# A nanobody interface on acyl carrier protein

The target is acyl carrier protein from *Nocardioides glacieisoli*.

Target sequence: MRPSLTTAGAVPGARLDSALGRDQKSPARKGTSPMDEFLQFVAEIFEVDVSAISPDTRYGEIPEWDSLMHLRLIGEIEERYEVELPLDDASDIQTLRDFYALTQA

Starting nanobody (both chains are numbered sequentially): QVQLQESGGGLVQAGGSLRLSCAASGTTFRIPVMGWYRQAPGKEREFVATISDGGRTLYADSVKGRFTISRDNAKNTVYLQMNSLKPEDTAVYYCAVLEKSRSYRPYWGQGTQVTVSS

All structures and binding changes described here are a computational model's predictions, not measurements.

## CDR2 and CDR3 on the target surface

T57Y, in the nanobody's CDR2, was expected to enhance affinity and was carried forward. Threonine had made a backbone hydrogen bond with target A90, whereas tyrosine only grazed target L71 and A90. The pose shifted, bringing binder L58 against target H70 and L71, so the gain may have come from reseating the loop.

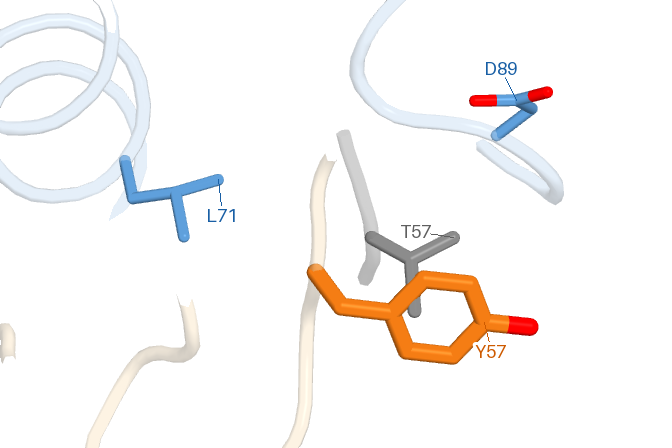
T57Y near target L71 and D89, with the old side chain gray, the new one orange and target residues blue. In every panel, a dashed line is a polar contact in that particular model; the description keeps to bonds found in a majority of the models.

E99S, in CDR3, had a negative predicted effect. Both side chains merely brushed target R72. A weak attraction between glutamate and arginine may have been lost, but the contacts did not explain the result.

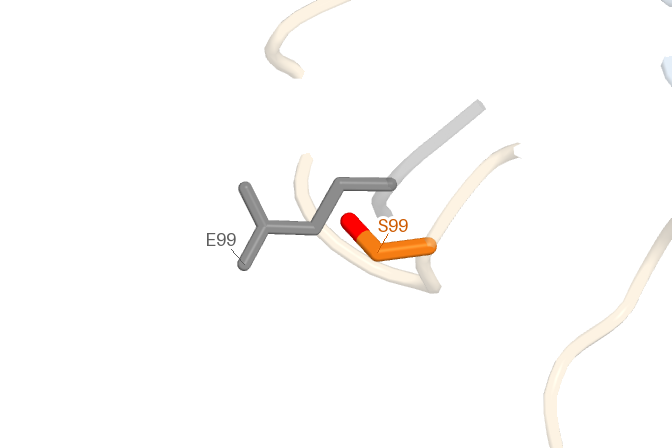
E99S, with no target residue close enough to be drawn.

## Around target S67, L68 and R72

G35Q, in CDR1, made the nanobody much less likely to bind, by the model. Glycine had sat at the edge of target L68. Glutamine hydrogen-bonded to target S67, but the pose moved and binder Y37 lost its packing on L68. There was probably too little room for a side chain.

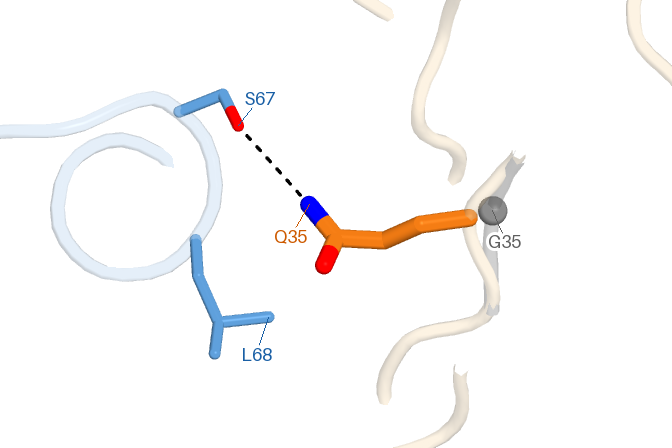
G35Q beside target S67 and L68, with the old binder laid onto the new pose.

V33E with D53E was expected to reduce affinity. In CDR1, E33 kept valine's contacts with target L68, L71 and R72 and added a hydrogen bond to the R72 backbone. Position 53, in CDR2, had no lasting contact either way. Placing a charge against leucines may have been costly, though the mutations were not separated.

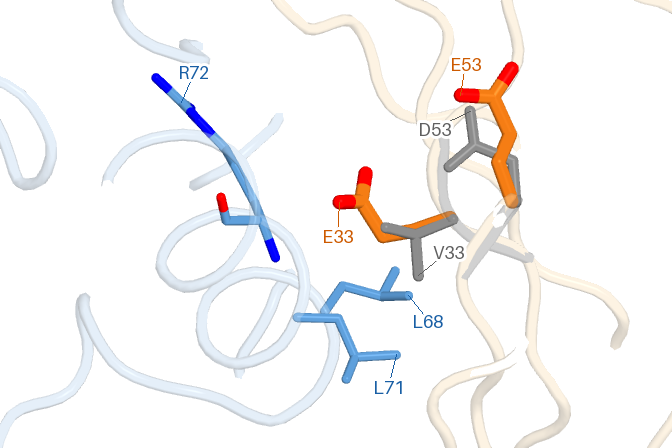
V33E and D53E with target L68, L71 and R72, the old binder laid onto the new pose.

For G35E with I51M, the predicted effect was strongly negative. The original residues had only skimmed target L68 and L71, respectively, and the variant could not be placed with confidence. Crowding at binder position 35 would fit, but the CDR2 methionine may have contributed.

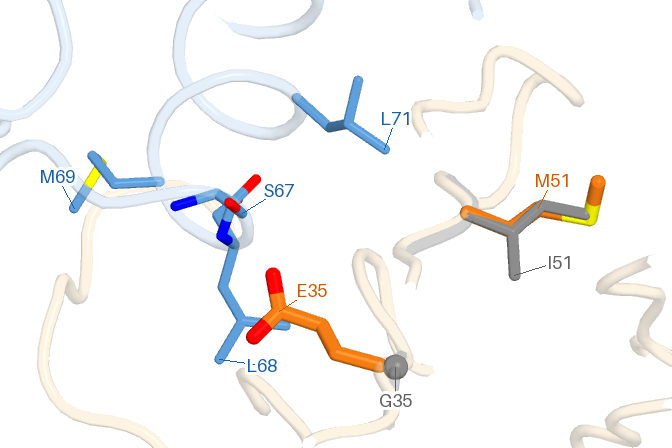
G35E and I51M near target S67, L68, M69 and L71, with the variant laid onto the earlier pose.

The model also rated G35L with S101F far less likely to bind. Leucine packed against target L68, and the CDR3 phenylalanine reached target R72 and G75. However, the pose shifted and binder V33 lost its hold on target L68, L71 and R72. Even a hydrophobic residue at 35 seemed to displace useful packing, although F101 could share the blame.

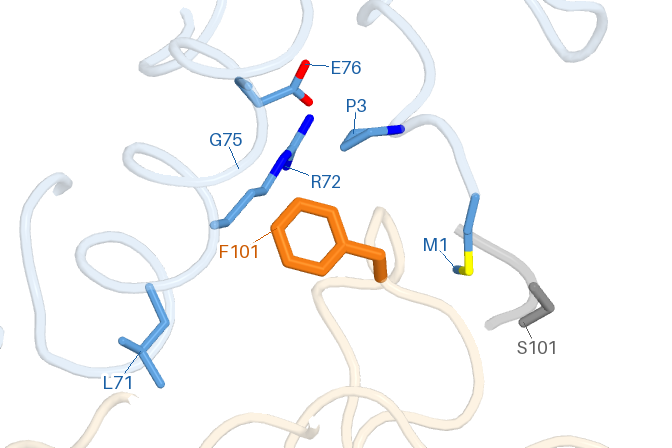
S101F near target L71, R72, G75 and E76, with the old binder laid onto the new pose.

V33A with Y57D was expected to reduce affinity sharply. No reliable pose emerged. Alanine offered less surface than valine for covering target L68 and L71, while aspartate put a negative charge near the target's acidic D88–D89 loop. Either could have been responsible.

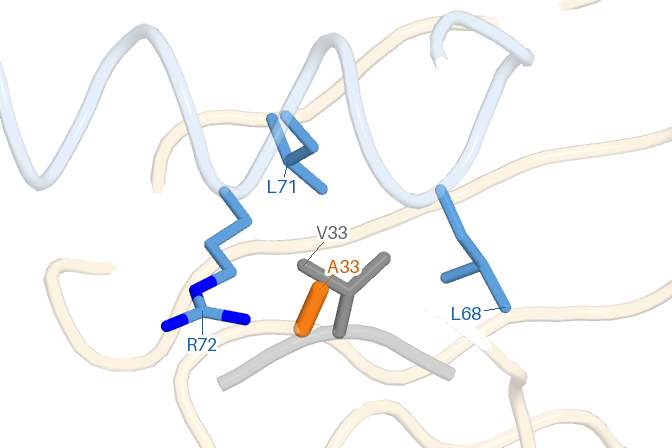
V33A with target L68, L71 and R72.

Combining V33Y and Y104W gave a negative predicted effect. The nanobody adopted a different pose, with Y33 leaving the target's L68 patch for E78 and L87. In CDR3, Y104 had rested on target E47 and E64, whereas tryptophan lay on R72, G75 and E76 and hydrogen-bonded to E79. These contacts apparently did not make up for the old arrangement.

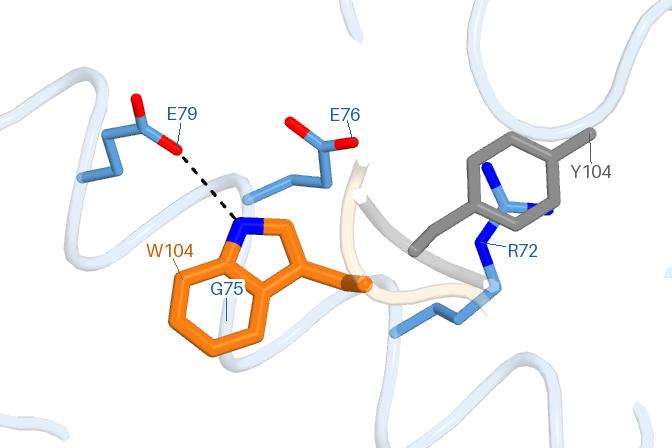
Y104W with target R72, G75, E76 and E79, the old binder laid onto the new pose.

L98P left the nanobody far less likely to bind, according to the model. This CDR3 leucine had packed on target L68 and R72, and proline kept no stable contact. Lost hydrophobic cover was the likely cause, perhaps compounded by proline's constraint on the backbone.

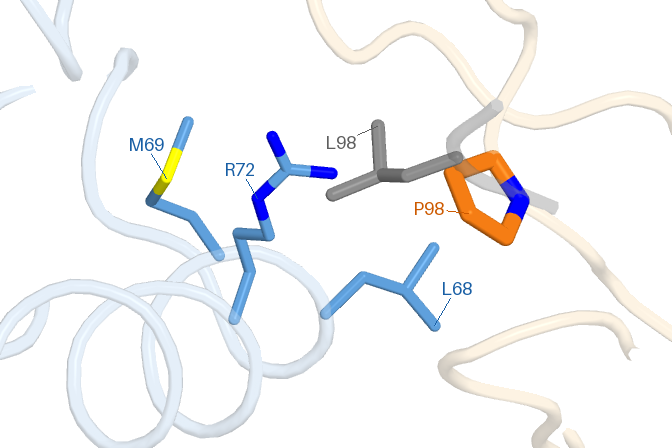
L98P near target L68, M69 and R72.

## CDR2 and the flank of CDR3

G54D with P106D was expected to enhance affinity greatly, and this variant became the parent sequence. The mutated residues' contacts did not explain why. D54, in CDR2, came near the like-charged target E78 where glycine had touched nothing, and D106, in CDR3, gave up proline's packing on target L68.

The benefit may have come from the shifted pose. Binder Y37 regained a hydrogen bond to target S67, and binder Y104 returned to target R72. Binder Y57 now packed on target D88 and D89, with backbone hydrogen bonds to D88 and A90.

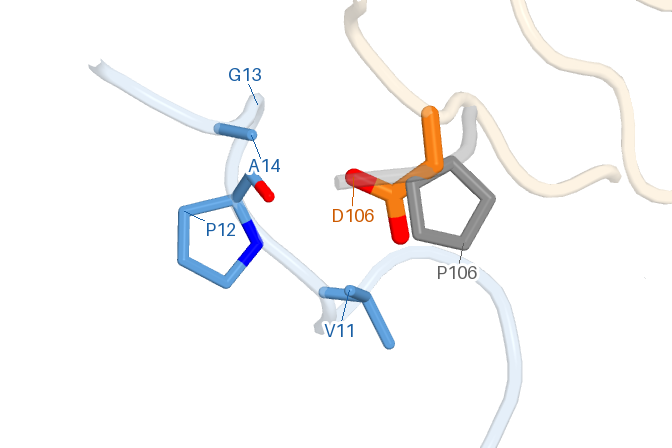
P106D near target V11, P12, G13 and A14, with the old binder laid onto the new pose.

Reverting two positions with Y57T and D106P had a strongly negative predicted effect. Tyrosine's packing on the target loop was removed, proline replaced an aspartate that had no steady contact, and the pose became uncertain. G54D, the only mutation left, was evidently insufficient by itself.

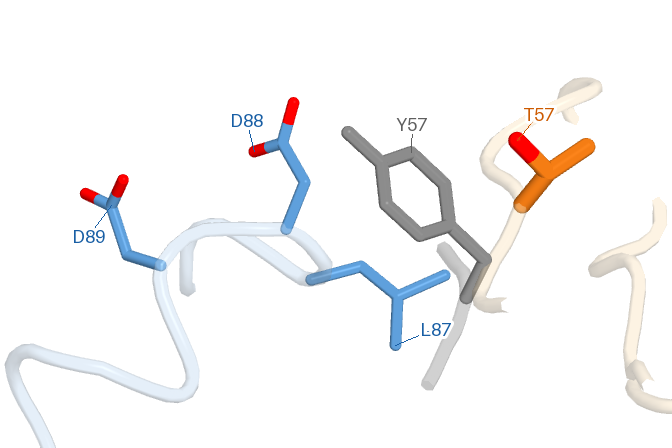
Y57T beside target L87, D88 and D89.

T50I, in CDR2, left predicted affinity about the same and was not kept. Threonine had touched target S67, and isoleucine extended that contact to L68 and L71. Binder V33 lost L68 as the pose moved, so one hydrophobic contact may simply have replaced another.

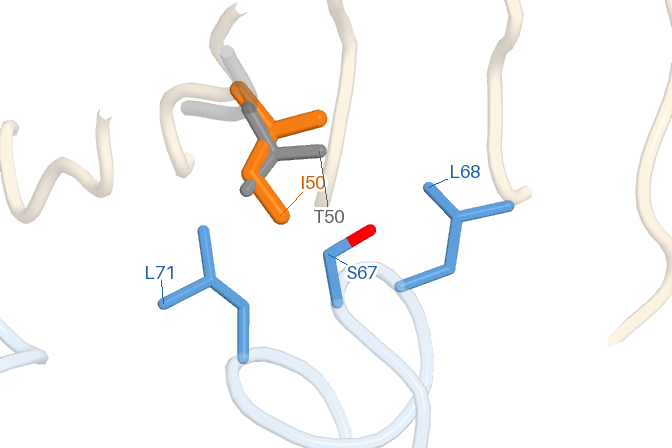
T50I against target S67, L68 and L71.

Pairing T50I with Y57H made the nanobody much less likely to bind, by the model. I50 made the same contacts as when introduced alone, which pointed to histidine as the cause. Yet H57 preserved tyrosine's backbone bonds and packing, and added a hydrogen bond to the backbone of target D88. The contacts did not account for the loss, though the smaller ring may have covered the loop less well.

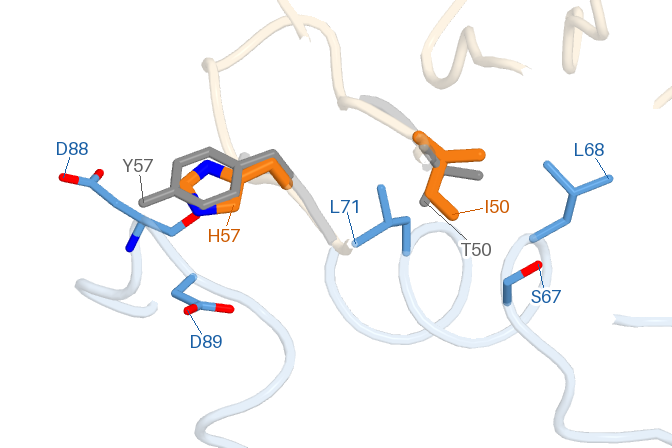
Y57H and T50I with target S67, L68, L71, D88 and D89.

T50I with R56I was expected to enhance affinity, and both mutations entered the parent sequence. R56, in CDR2, had packed on target I74, formed a salt bridge with E78 and hydrogen-bonded to the backbones of L85 and L87. Isoleucine gave up those polar bonds and settled against target I74, L87 and A90, while I50 again covered the leucine patch. Since T50I alone was neutral, the gain probably came from R56I, at least alongside I50. This nonpolar surface seemed to suit a compact hydrophobic residue better than an arginine, whose charge is costly to bury.

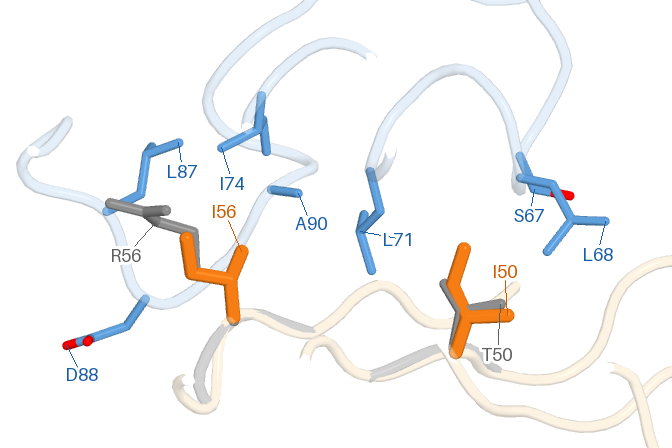
R56I and T50I with target S67, L68, L71, I74, L87 and A90, the old binder laid onto the new pose.

## The target's D88–S91 stretch and leucine patch

The predicted effect of Y57I with L58N was strongly negative. In the parent sequence, Y57 had lain along target D88 and D89, and L58 had packed on target S67, H70, A90 and S91. The variant yielded no trustworthy pose. Losing the aromatic ring, making the neighboring leucine polar, or both could have loosened CDR2.

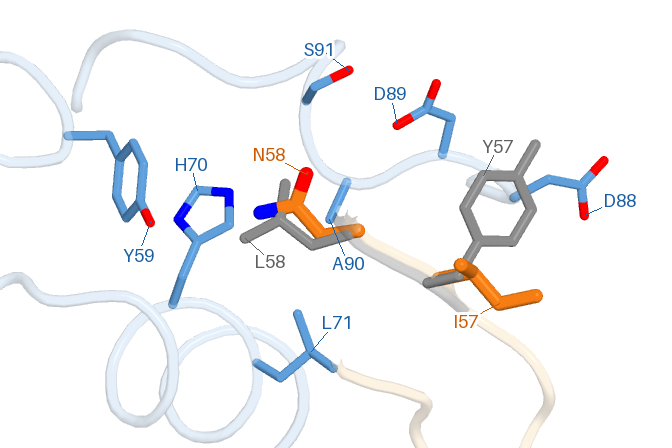
L58N and Y57I near target H70 and D88–S91, with the variant laid onto the earlier pose.

L98D was expected to cause a large drop in affinity. Leucine had packed on target L68, but aspartate scarcely reached L68 or R72, and binder Y104 lost contact with target E76. The nearby arginine apparently could not compensate. Together with L98P, this suggested that position 98 needed a nonpolar side chain with leucine's reach.

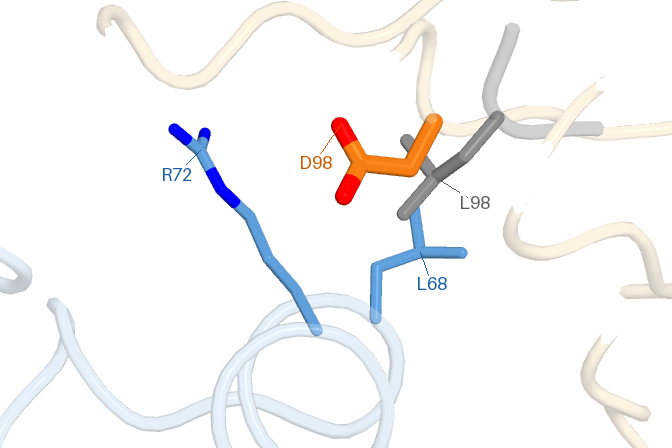
L98D near target L68 and R72.

With I50Y and Y57L, the model judged the nanobody far less likely to bind. Y50 touched target S67, L68 and L71 as isoleucine had, but the pose shifted and binder Y37 lost L68. L57 retained the backbone hydrogen bonds but not the packing on target D88 and D89. Excess bulk at 50 and the missing ring at 57 were both plausible causes.

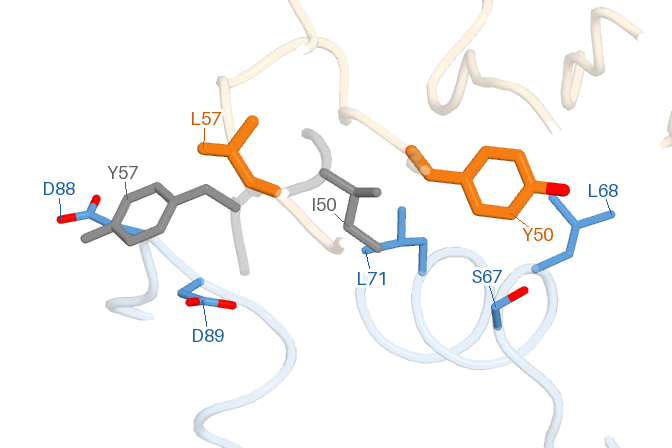
Y57L and I50Y with target S67, L68, L71, D88 and D89.

## What the target favors

The best design carried T50I, G54D, R56I, T57Y and P106D. Its interface was predicted with confidence, and the model rated it far more likely to bind than the starting nanobody.

Final sequence: QVQLQESGGGLVQAGGSLRLSCAASGTTFRIPVMGWYRQAPGKEREFVAIISDDGIYLYADSVKGRFTISRDNAKNTVYLQMNSLKPEDTAVYYCAVLEKSRSYRDYWGQGTQVTVSS

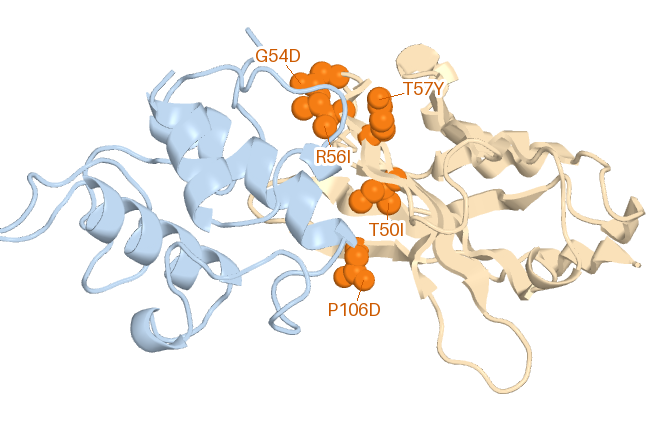
The final complex, with the target pale blue, the binder pale orange and the side chains that differ from the start as orange spheres.

The predictions favor moderate-sized hydrophobic residues over target L68 and L71, supplied by binder V33, I50 and L98, although threonine served about equally at 50. Framework Y37 and F47, never mutated, met target S67, and binder Y104 rested on target R72 and E76. In CDR2, the predictions favor isoleucine at 56 against target I74, L87 and A90, tyrosine at 57 along target D88 and D89, and retaining leucine at 58 against target H70 and S91. Binder D54 and D106 are best kept together, since their benefit was not assigned to either, even though D54 sat near target E78 and E84.

The predictions argue against a side chain at binder position 35, proline or aspartate at 98, serine at 99, and replacing Y57. Every variant that altered V33 also fared worse, though always with a second mutation. Added hydrogen bonds were a poor guide to predicted affinity, and preserving the nonpolar fit appeared to matter more.